The target is the TRAM domain of the ribosomal protein uS12 methylthiotransferase RimO from Rhodopseudomonas palustris.

Target sequence: KRKVGTRQQVIIDEAGPNGAKGRSKADAPQIDGHVYLSSRRPLRVGELVTAKIDRADAYDLHGTVAG

Starting minibinder sequence: HHYNFLIHVYLNQIVAKKASKKEIRNAAKNLVKDYIVMAKRDGASKKEIKEALKELLKEGLKEAKRYVKKGILDKKTAKIFEKALRKEVKKAMQ

In silico complex, binder last:
């Protein structure tokens, strides 16, 4: 299944000033790999964000926070 | 030591925007800055920040090479990033 170009709801696990690492809410939390996000705004651990996915590899997704 | 996700964040930005040389150098600068910000938030001493920057350099070079091996990043772009990261870490260590 292609996830590139989709929007995913991501729960933030680790947050830096300009990006974050999280998990997709749509899939079971313990099964999937990580989602790495760029963000123009600060994010908080535990925050639920919508992200546009721009790249996928075998286990991980990469994208940008929408909003 | 948990800041390594930032390496992925910035490398992915470089790939996604097809970054120019200037943008690649800026990404390396911001990566170092973010690492310092995160370390300071965690209460790191100046010594611990320097150790974190050494780790950043090691892991950043390693990850850029992995991106090249996976076909995500071309060698020319990776070399620009690697050179910039070495420079920015050296500056921050002073």
């Amino acid at each position: 299944k292609r996830k590139v170009g989709t929007r995913q709801q991501v729960i933030i696990d680790e947050a830096g000033p300009n990006g974050a690492k999280g998990r997709s809410k749509a899939d079971a939390p313990q099964i999937d790999g990580h989602v790495y996000l760029s963000s123009r705004r600060p994010l908080r651990v535990g925050e639920l964000v919508t992200a546009k996915i721009d790249r996928a590899d075998a286990y991980d997704l990469h994208g940008t926070v929408a909003g | 030591h948990h800041y390594n996700f930032l390496i992925h964040v910035y490398l992915n930005q470089i790939v996604a925007k097809k970054a120019s040389k200037k943008e690649i150098r800026n990404a390396a600068k911001n990566l170092v800055k973010d690492y310092i910000v995160m370390a300071k938030r965690d209460g790191a001493s100046k010594k611990e920040i320097k150790e974190a920057l050494k780790e950043l350099l090691k892991e950043g070079l390693k990850e850029a090479k992995r991106y090249v091996k996976k076909g995500i990043l071309d060698k020319k772009t990776a070399k620009i990033f690697e050179k910039a990261l070495r420079k920015e870490v050296k500056k921050a260590m002073q």

All structures and changes in binding described here are computed predictions, and none has been checked by experiment.

The binder's His8, in helix 1, rests against the target's Tyr36. Would ordering serine in place of His8 give you a better binder than the starting one?

No, a worse one is predicted, and it has no reliable position on the target. Serine is probably too small and polar to cover the tyrosine ring. The starting binder remains the incumbent, the best design so far, on which the next swap is made.

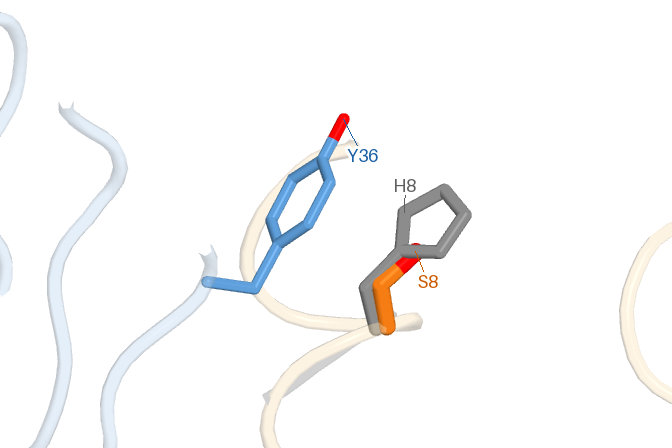
Serine in place of His8 near the target's Tyr36, with the old side chain gray, the new one orange and the target residue blue. Dashes in these pictures mark polar contacts in a single prediction; the text counts only contacts that most of the models share.

Would you keep or drop asparagine in place of Asp34, a helix 2 residue that touches the target's Pro17 and hydrogen-bonds to its Asn18?

Drop it; predicted binding suffers. The binder's placement becomes uncertain. The two side chains are close in shape, which suggests that the charged carboxylate is the better partner for this target loop.

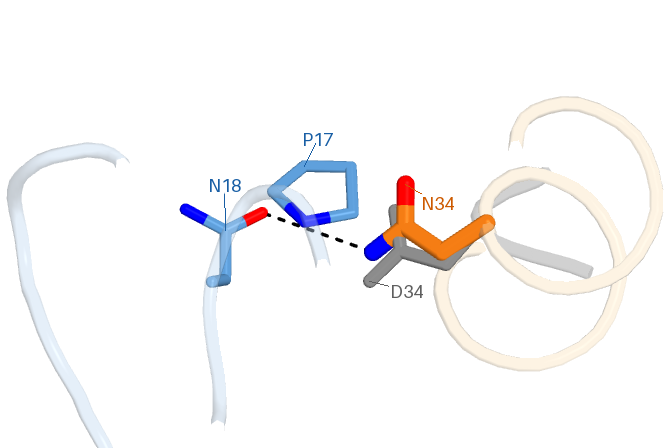
Asparagine in place of Asp34, with the target's Pro17 and Asn18.

Arg25, in binder helix 2, makes no lasting contact with the target. With lysine in place of Arg25, would the binder hold on more firmly?

No, it is expected to hold about as firmly as before. Lysine keeps the positive charge and likewise finds no partner. The binder's Val9 loses touch with the target's Leu37 at no apparent cost, and the incumbent stays.

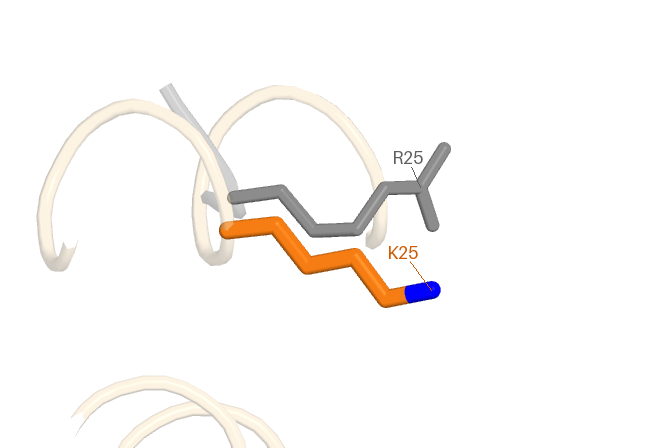
Lysine in place of Arg25, with no target residue near enough to draw.

The binder's Met38 lies across the target's Ala15, Gly16 and Pro17. Does tryptophan in place of Met38 help or hurt?

It hurts predicted binding, and no dependable bound arrangement emerges. Flexible methionine can probably settle against this stretch of backbone and small side chains in a way that a rigid double ring cannot. Met38 stays.

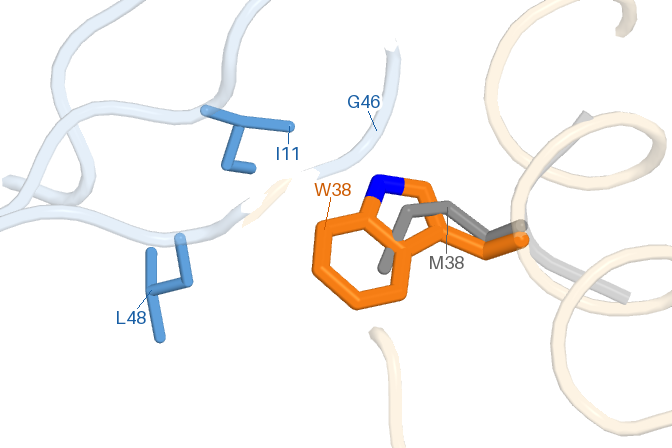
Tryptophan in place of Met38, with the old binder laid onto the new pose and the target's Ile11, Gly46 and Leu48 drawn.

Ile72, in a binder loop, leans on the target's Arg55. Is binding weaker or stronger with glutamate in place of Ile72?

Neither, by prediction. Glu72 forms a salt bridge with Arg55 but sits near the target's negative Asp57, so attraction and repulsion may cancel. Elsewhere, the binder's Val15 meets Arg55, its Lys70 pairs with Asp57, and its Val9 leaves the target's Leu37. The swap is not kept.

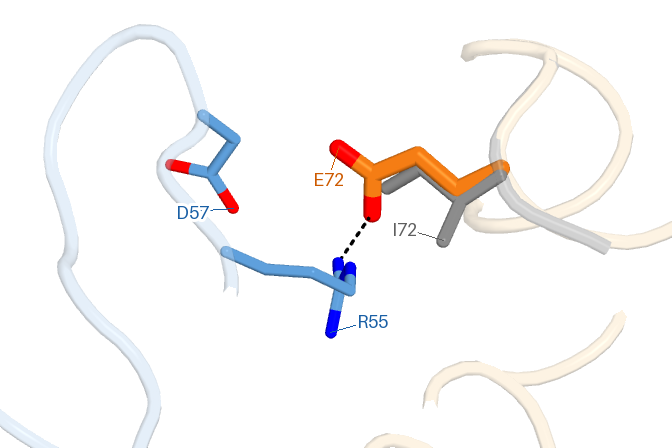
Glutamate in place of Ile72, with the target's Arg55 and Asp57.

Would ordering aspartate in place of Ile72, again replacing the side chain that leans on the target's Arg55, give you a better binder?

No, an equivalent one is predicted. Its placement is too uncertain for contacts to explain the result, and Ile72 stays.

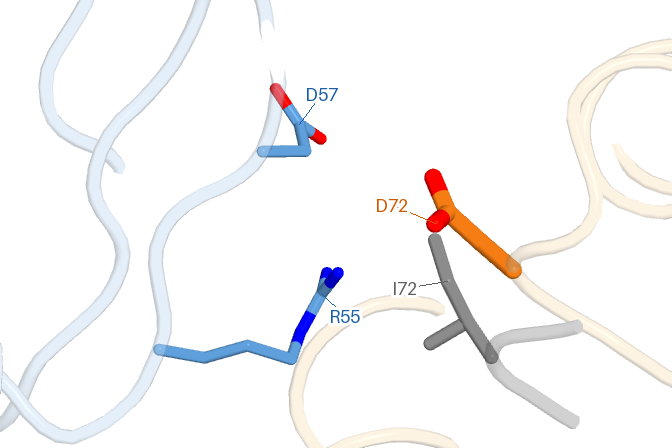
Aspartate in place of Ile72, with the target's Arg55 and Asp57.

Gln13, in binder helix 1, touches the target's Ser38 and hydrogen-bonds to it. Would you keep or drop lysine in place of Gln13?

Either way, computed binding doesn't shift. Lysine still touches Ser38 but loses the hydrogen bond, which suggests that the bond adds little. The binder's Phe5 gains the target's Gly16, while its Val9 and Ile72 part from the target's Leu37 and Arg55, respectively. The incumbent stands.

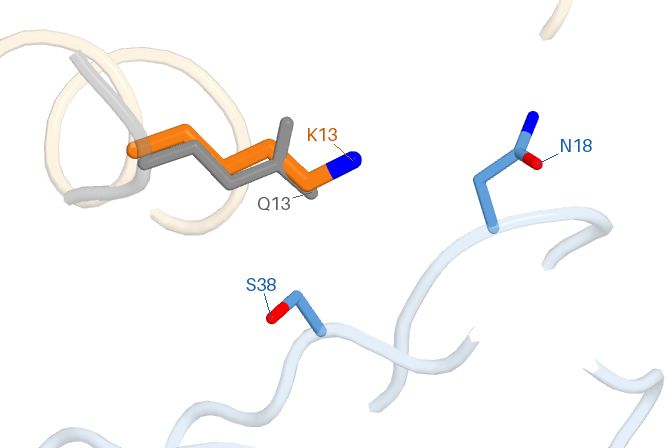
Lysine in place of Gln13, with the target's Asn18 and Ser38.

With threonine in place of Gln13, that same partner of the target's Ser38, would the binder hold on more firmly?

No, the modelled hold is about the same. The shorter threonine only grazes Ser38. New contacts may compensate, as the binder's Val9 reaches Ser38 and its Tyr67 settles against the target's Arg55. Gln13 stays.

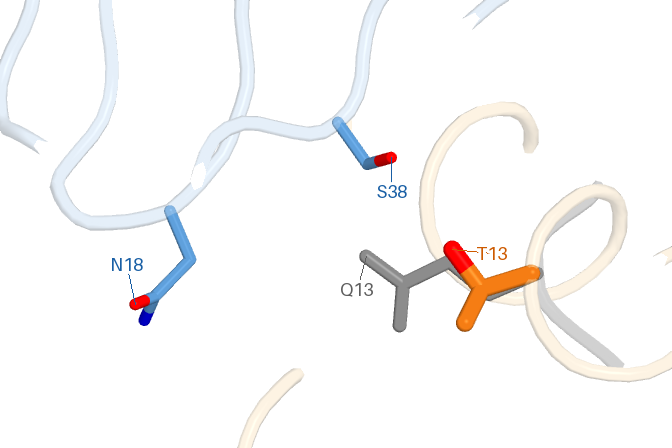
Threonine in place of Gln13, with the target's Asn18 and Ser38.

Does valine in place of His8, the binder residue resting on the target's Tyr36, help or hurt?

It helps predicted binding, and this design becomes the incumbent. Val8 keeps the Tyr36 contact, while the binder's Val9 gains the target's Ser38 and Gln13 loses its hydrogen bond there. Given the setback with serine, the tyrosine ring seems to favor a nonpolar partner, and smaller size alone is not enough.

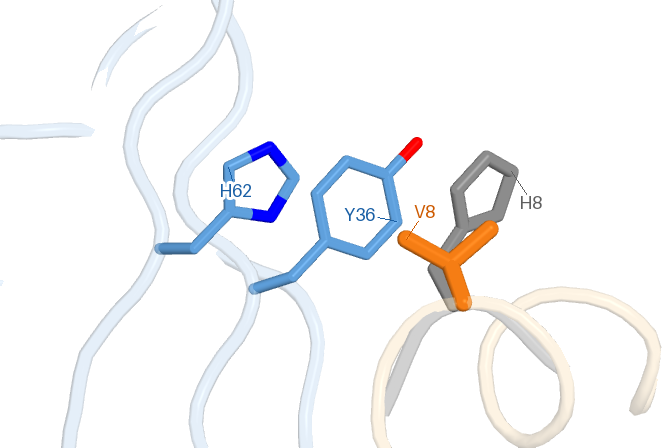
Valine in place of His8, with the target's Tyr36 and His62.

The binder's Val9 touches the target's Gly19, Leu37 and Ser38. In binder helix 3, Lys54 has no regular partner, and Tyr67 just brushes the target's Arg55 and His62. Is binding weaker or stronger with isoleucine in place of Val9, arginine in place of Lys54 and tryptophan in place of Tyr67?

Stronger, by prediction, and all three swaps are carried forward. Ile9 keeps valine's contacts and adds the target's Ala20, Trp67 lies against Arg55, and Arg54 stays unengaged. An extra methylene group may fill space, and a broad aromatic ring suits arginine, but no single swap can be given the credit.

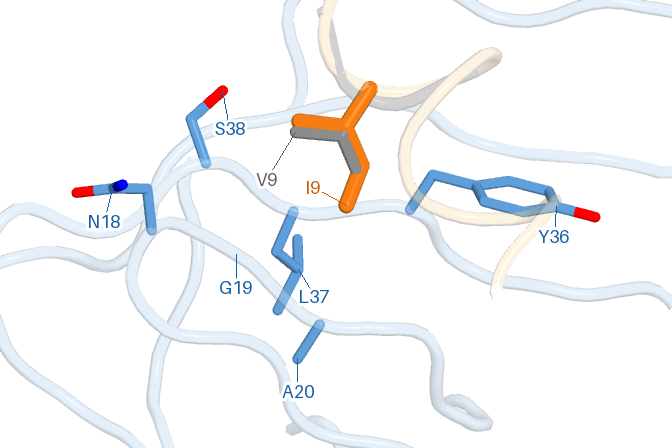
Isoleucine in place of Val9, with target residues including Gly19, Ala20, Leu37 and Ser38.

The binder's Val8 and Trp67 rest on the target's Tyr36 and Arg55, respectively. Its Asn12 hydrogen-bonds to the target's Asp54 and Arg55 and touches His62. Would ordering proline in place of Val8, histidine in place of Asn12 and lysine in place of Trp67 give you a better binder?

No, a far worse one is predicted, so the incumbent stays. Pro8 still meets Tyr36, His12 bonds to Asp54 and touches Arg55 and His62, and Lys67 forms a salt bridge with the target's Asp57. However, the binder's Phe5 loses Tyr36 and its Met38 loses the target's Ala15. Proline may distort helix 1, though this design does not isolate it.

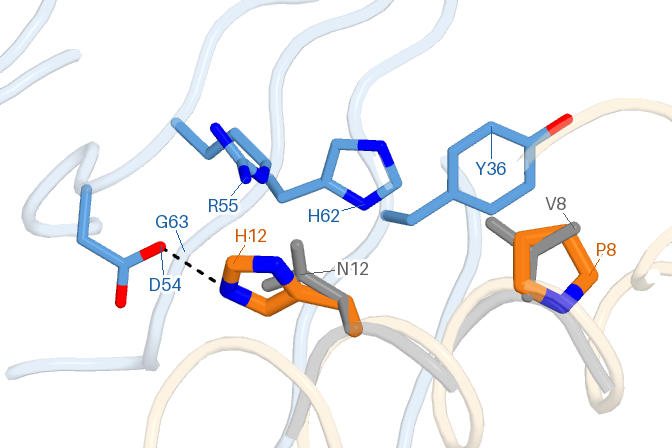
Histidine in place of Asn12 and proline in place of Val8, with target residues including Tyr36, Asp54, Arg55 and His62.

The binder's Leu6 skims the target's Gly16, Met38 covers the target's Ala15 through Pro17, and Ile72 meets the target's Arg55. Would you keep or drop a design with serine in place of Leu6, tryptophan in place of Met38 and glutamate in place of Ile72?

Drop it; predicted binding suffers badly, and the binder has no trustworthy placement. Tryptophan is a suspect, since it hurts on its own in the starting binder while glutamate is neutral there. Losing the nonpolar leucine may add to the damage.

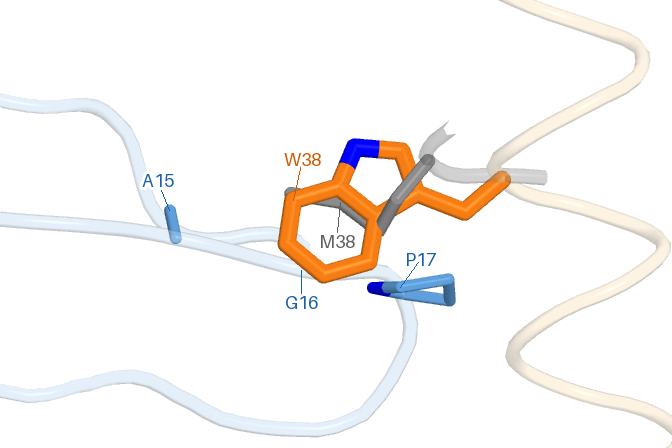
Tryptophan in place of Met38, with the target's Ala15, Gly16 and Pro17.

Ile36, in binder helix 2, has no consistent target contact. With valine in place of Ile36, would the binder hold on more firmly?

No, it is expected to hold about as firmly. Valine also stays off the target, so the slight shortening probably matters little, although the binder's Ile9 loses the target's Ser38. Ile36 is retained.

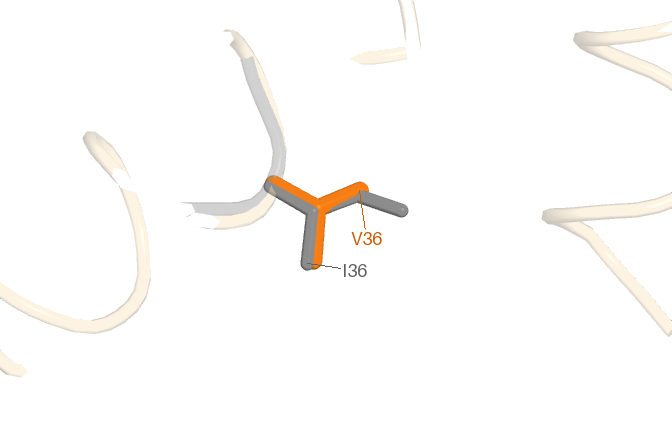
Valine in place of Ile36, with no target residue near enough to draw.

Does aspartate in place of Val8, which sits against the target's Tyr36, help or hurt?

It hurts predicted binding severely, leaving no convincing bound arrangement. Burying a charge against the ring would strip away its water with little in return, which fits a preference for nonpolar contact here. Val8 stays.

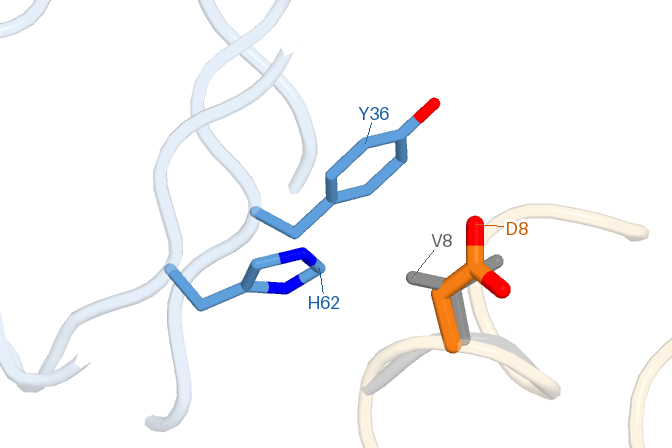
Aspartate in place of Val8, with the target's Tyr36 and His62.

The binder's Asn12 bonds to the target's Asp54 and Arg55 and touches its His62. Is binding weaker or stronger with only histidine in place of Asn12?

Neither, as computed, so Asn12 stays. Histidine preserves both hydrogen bonds and the His62 contact, and it lies against Arg55 while the binder's Trp67 comes away from that residue. Either polar side chain seems to serve, which points to Pro8, Lys67 or the combination as the cause of the earlier loss.

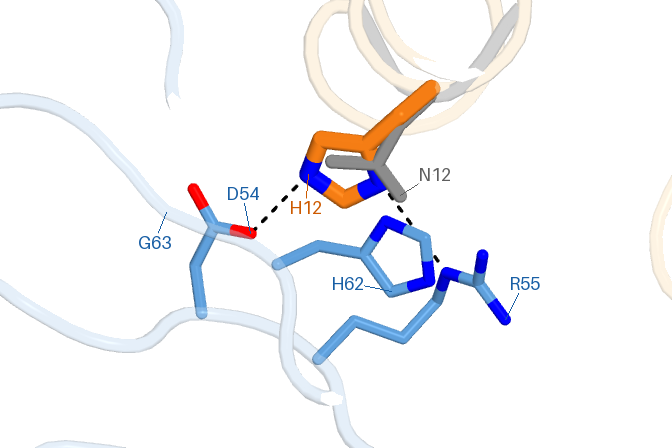
Histidine in place of Asn12, with the target's Asp54, Arg55, His62 and Gly63.

The incumbent has hydrogen bonds from Asn12 to the target's Asp54 and Arg55, from Gln13 to the target's Ser38, and from Asp34 to the target's Asn18. Would ordering tyrosine in place of Asn12, aspartate in place of Gln13 and isoleucine in place of Asp34 give you a better binder?

No, a much worse one is predicted, with no reliable position on the target, and it is discarded. Isoleucine's side chain cannot bond to Asn18, and even asparagine is a setback at that binder position, but the other swaps may share the blame.

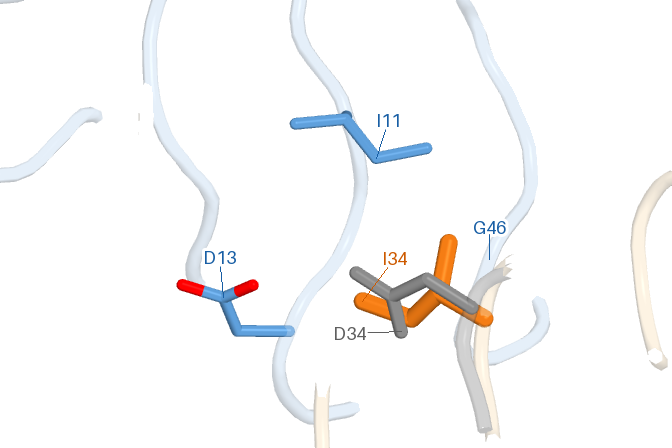
Isoleucine in place of Asp34, with the old binder laid onto the new pose and the target's Ile11, Asp13 and Gly46 drawn.

His1, at the binder's N-terminus, has no lasting contact with the target. Would you keep or drop glycine in place of His1?

Keep it; predicted binding improves slightly, and Gly1 joins the incumbent. Glycine finds no target partner either, so the contacts do not explain the gain.

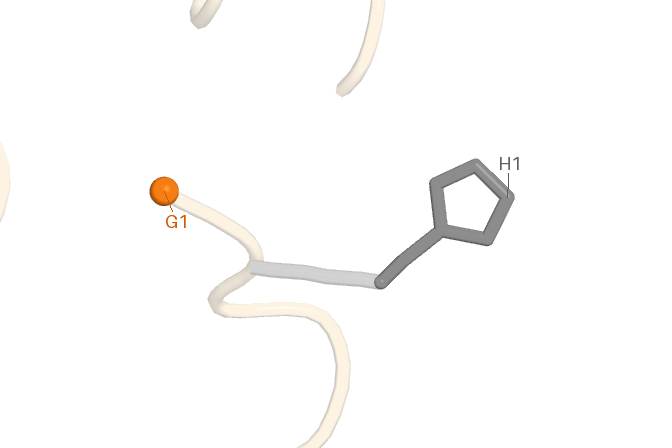
Glycine in place of His1, with the old binder laid onto the new pose and no target residue near enough to draw.

Tyr35, in binder helix 2, does not consistently touch the target. With tryptophan in place of Tyr35, would the binder hold on more firmly?

Yes, it is predicted to hold more firmly, and this design becomes the incumbent. Trp35 also stays off the target. It might steady the helix that carries Asp34 and Met38, but the contacts offer no explanation.

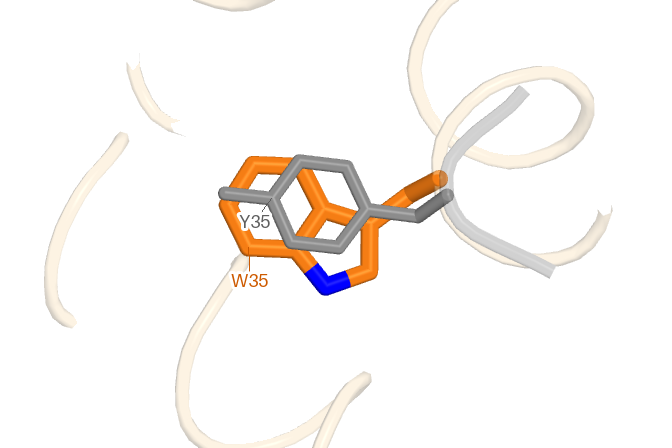
Tryptophan in place of Tyr35, with no target residue near enough to draw.

The binder's Asn12 still bonds to the target's Asp54 and Arg55 and touches its His62. Gln13 lies against the target's Ser38, and Ile72 now only grazes Arg55. Does combining leucine in place of Asn12, asparagine in place of Gln13 and aspartate in place of Ile72 help or hurt?

It hurts predicted binding greatly, so the incumbent stays. Leu12 touches the target's Tyr36 and His62 but loses both hydrogen bonds, Asn13 bonds to Ser38 and His62, and Asp72 approaches the target's like-charged Asp57. The binder's Ile9 trades the target's Leu37 and Ser38 for Tyr36, which the binder's Phe5 loses. Lost bonds, repulsion and shifted packing may all contribute.

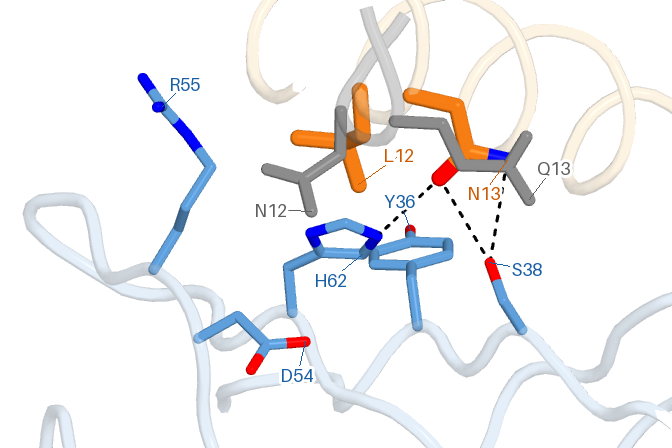
Leucine in place of Asn12 and asparagine in place of Gln13, with the target's Tyr36, Ser38, Asp54, Arg55 and His62.

The best design overall carries Gly1, Val8, Ile9, Trp35, Arg54 and Trp67. It is predicted to bind far better than the starting binder, with moderate confidence in its modelled interface.

Final sequence: GHYNFLIVIYLNQIVAKKASKKEIRNAAKNLVKDWIVMAKRDGASKKEIKEALRELLKEGLKEAKRWVKKGILDKKTAKIFEKALRKEVKKAMQ

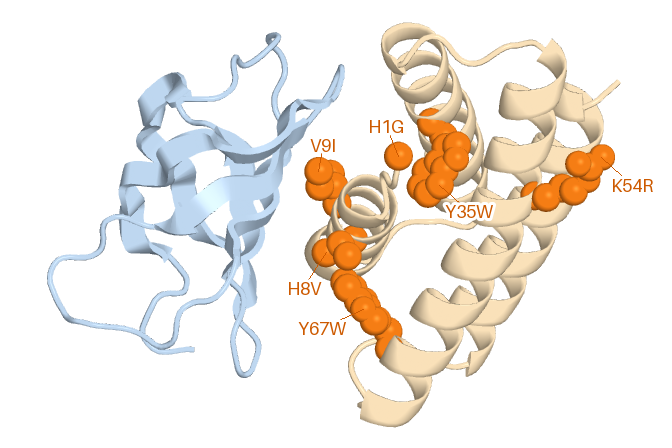
The whole final complex, with the target pale blue, the binder pale orange and the side chains that differ from the start as orange spheres.

The predictions favor a nonpolar face on binder helix 1. Phe5, never varied, spans the target's Glu14 through Gly16, Ala20, Lys21 and Tyr36. Position 8 does best with a compact hydrophobic side chain against Tyr36. Ile9 covers the target's Gly19, Ala20, Leu37 and Ser38, and in helix 3 the aromatic Trp67 meets the target's Arg55, though these two are supported only as part of a combined change.

Binder position 12 appears to want a polar side chain, asparagine or histidine, that bonds to the target's Asp54 and Arg55. On helix 2, the predictions favor aspartate at 34 for the target's Asn18 and flexible methionine at 38 over the target's Ala15 through Pro17, with the unvaried Val37 also touching Pro17. Binder positions 13 and 72 tolerate the single swaps tried, while Trp35 and, slightly, Gly1 help without lasting target contact.

The predictions argue against serine or aspartate at binder position 8, asparagine at 34 and tryptophan at 38. With less certainty, because the evidence comes from combined swaps, they also discourage proline within helix 1 and nonpolar replacements for the hydrogen-bonding residues at 12 and 34.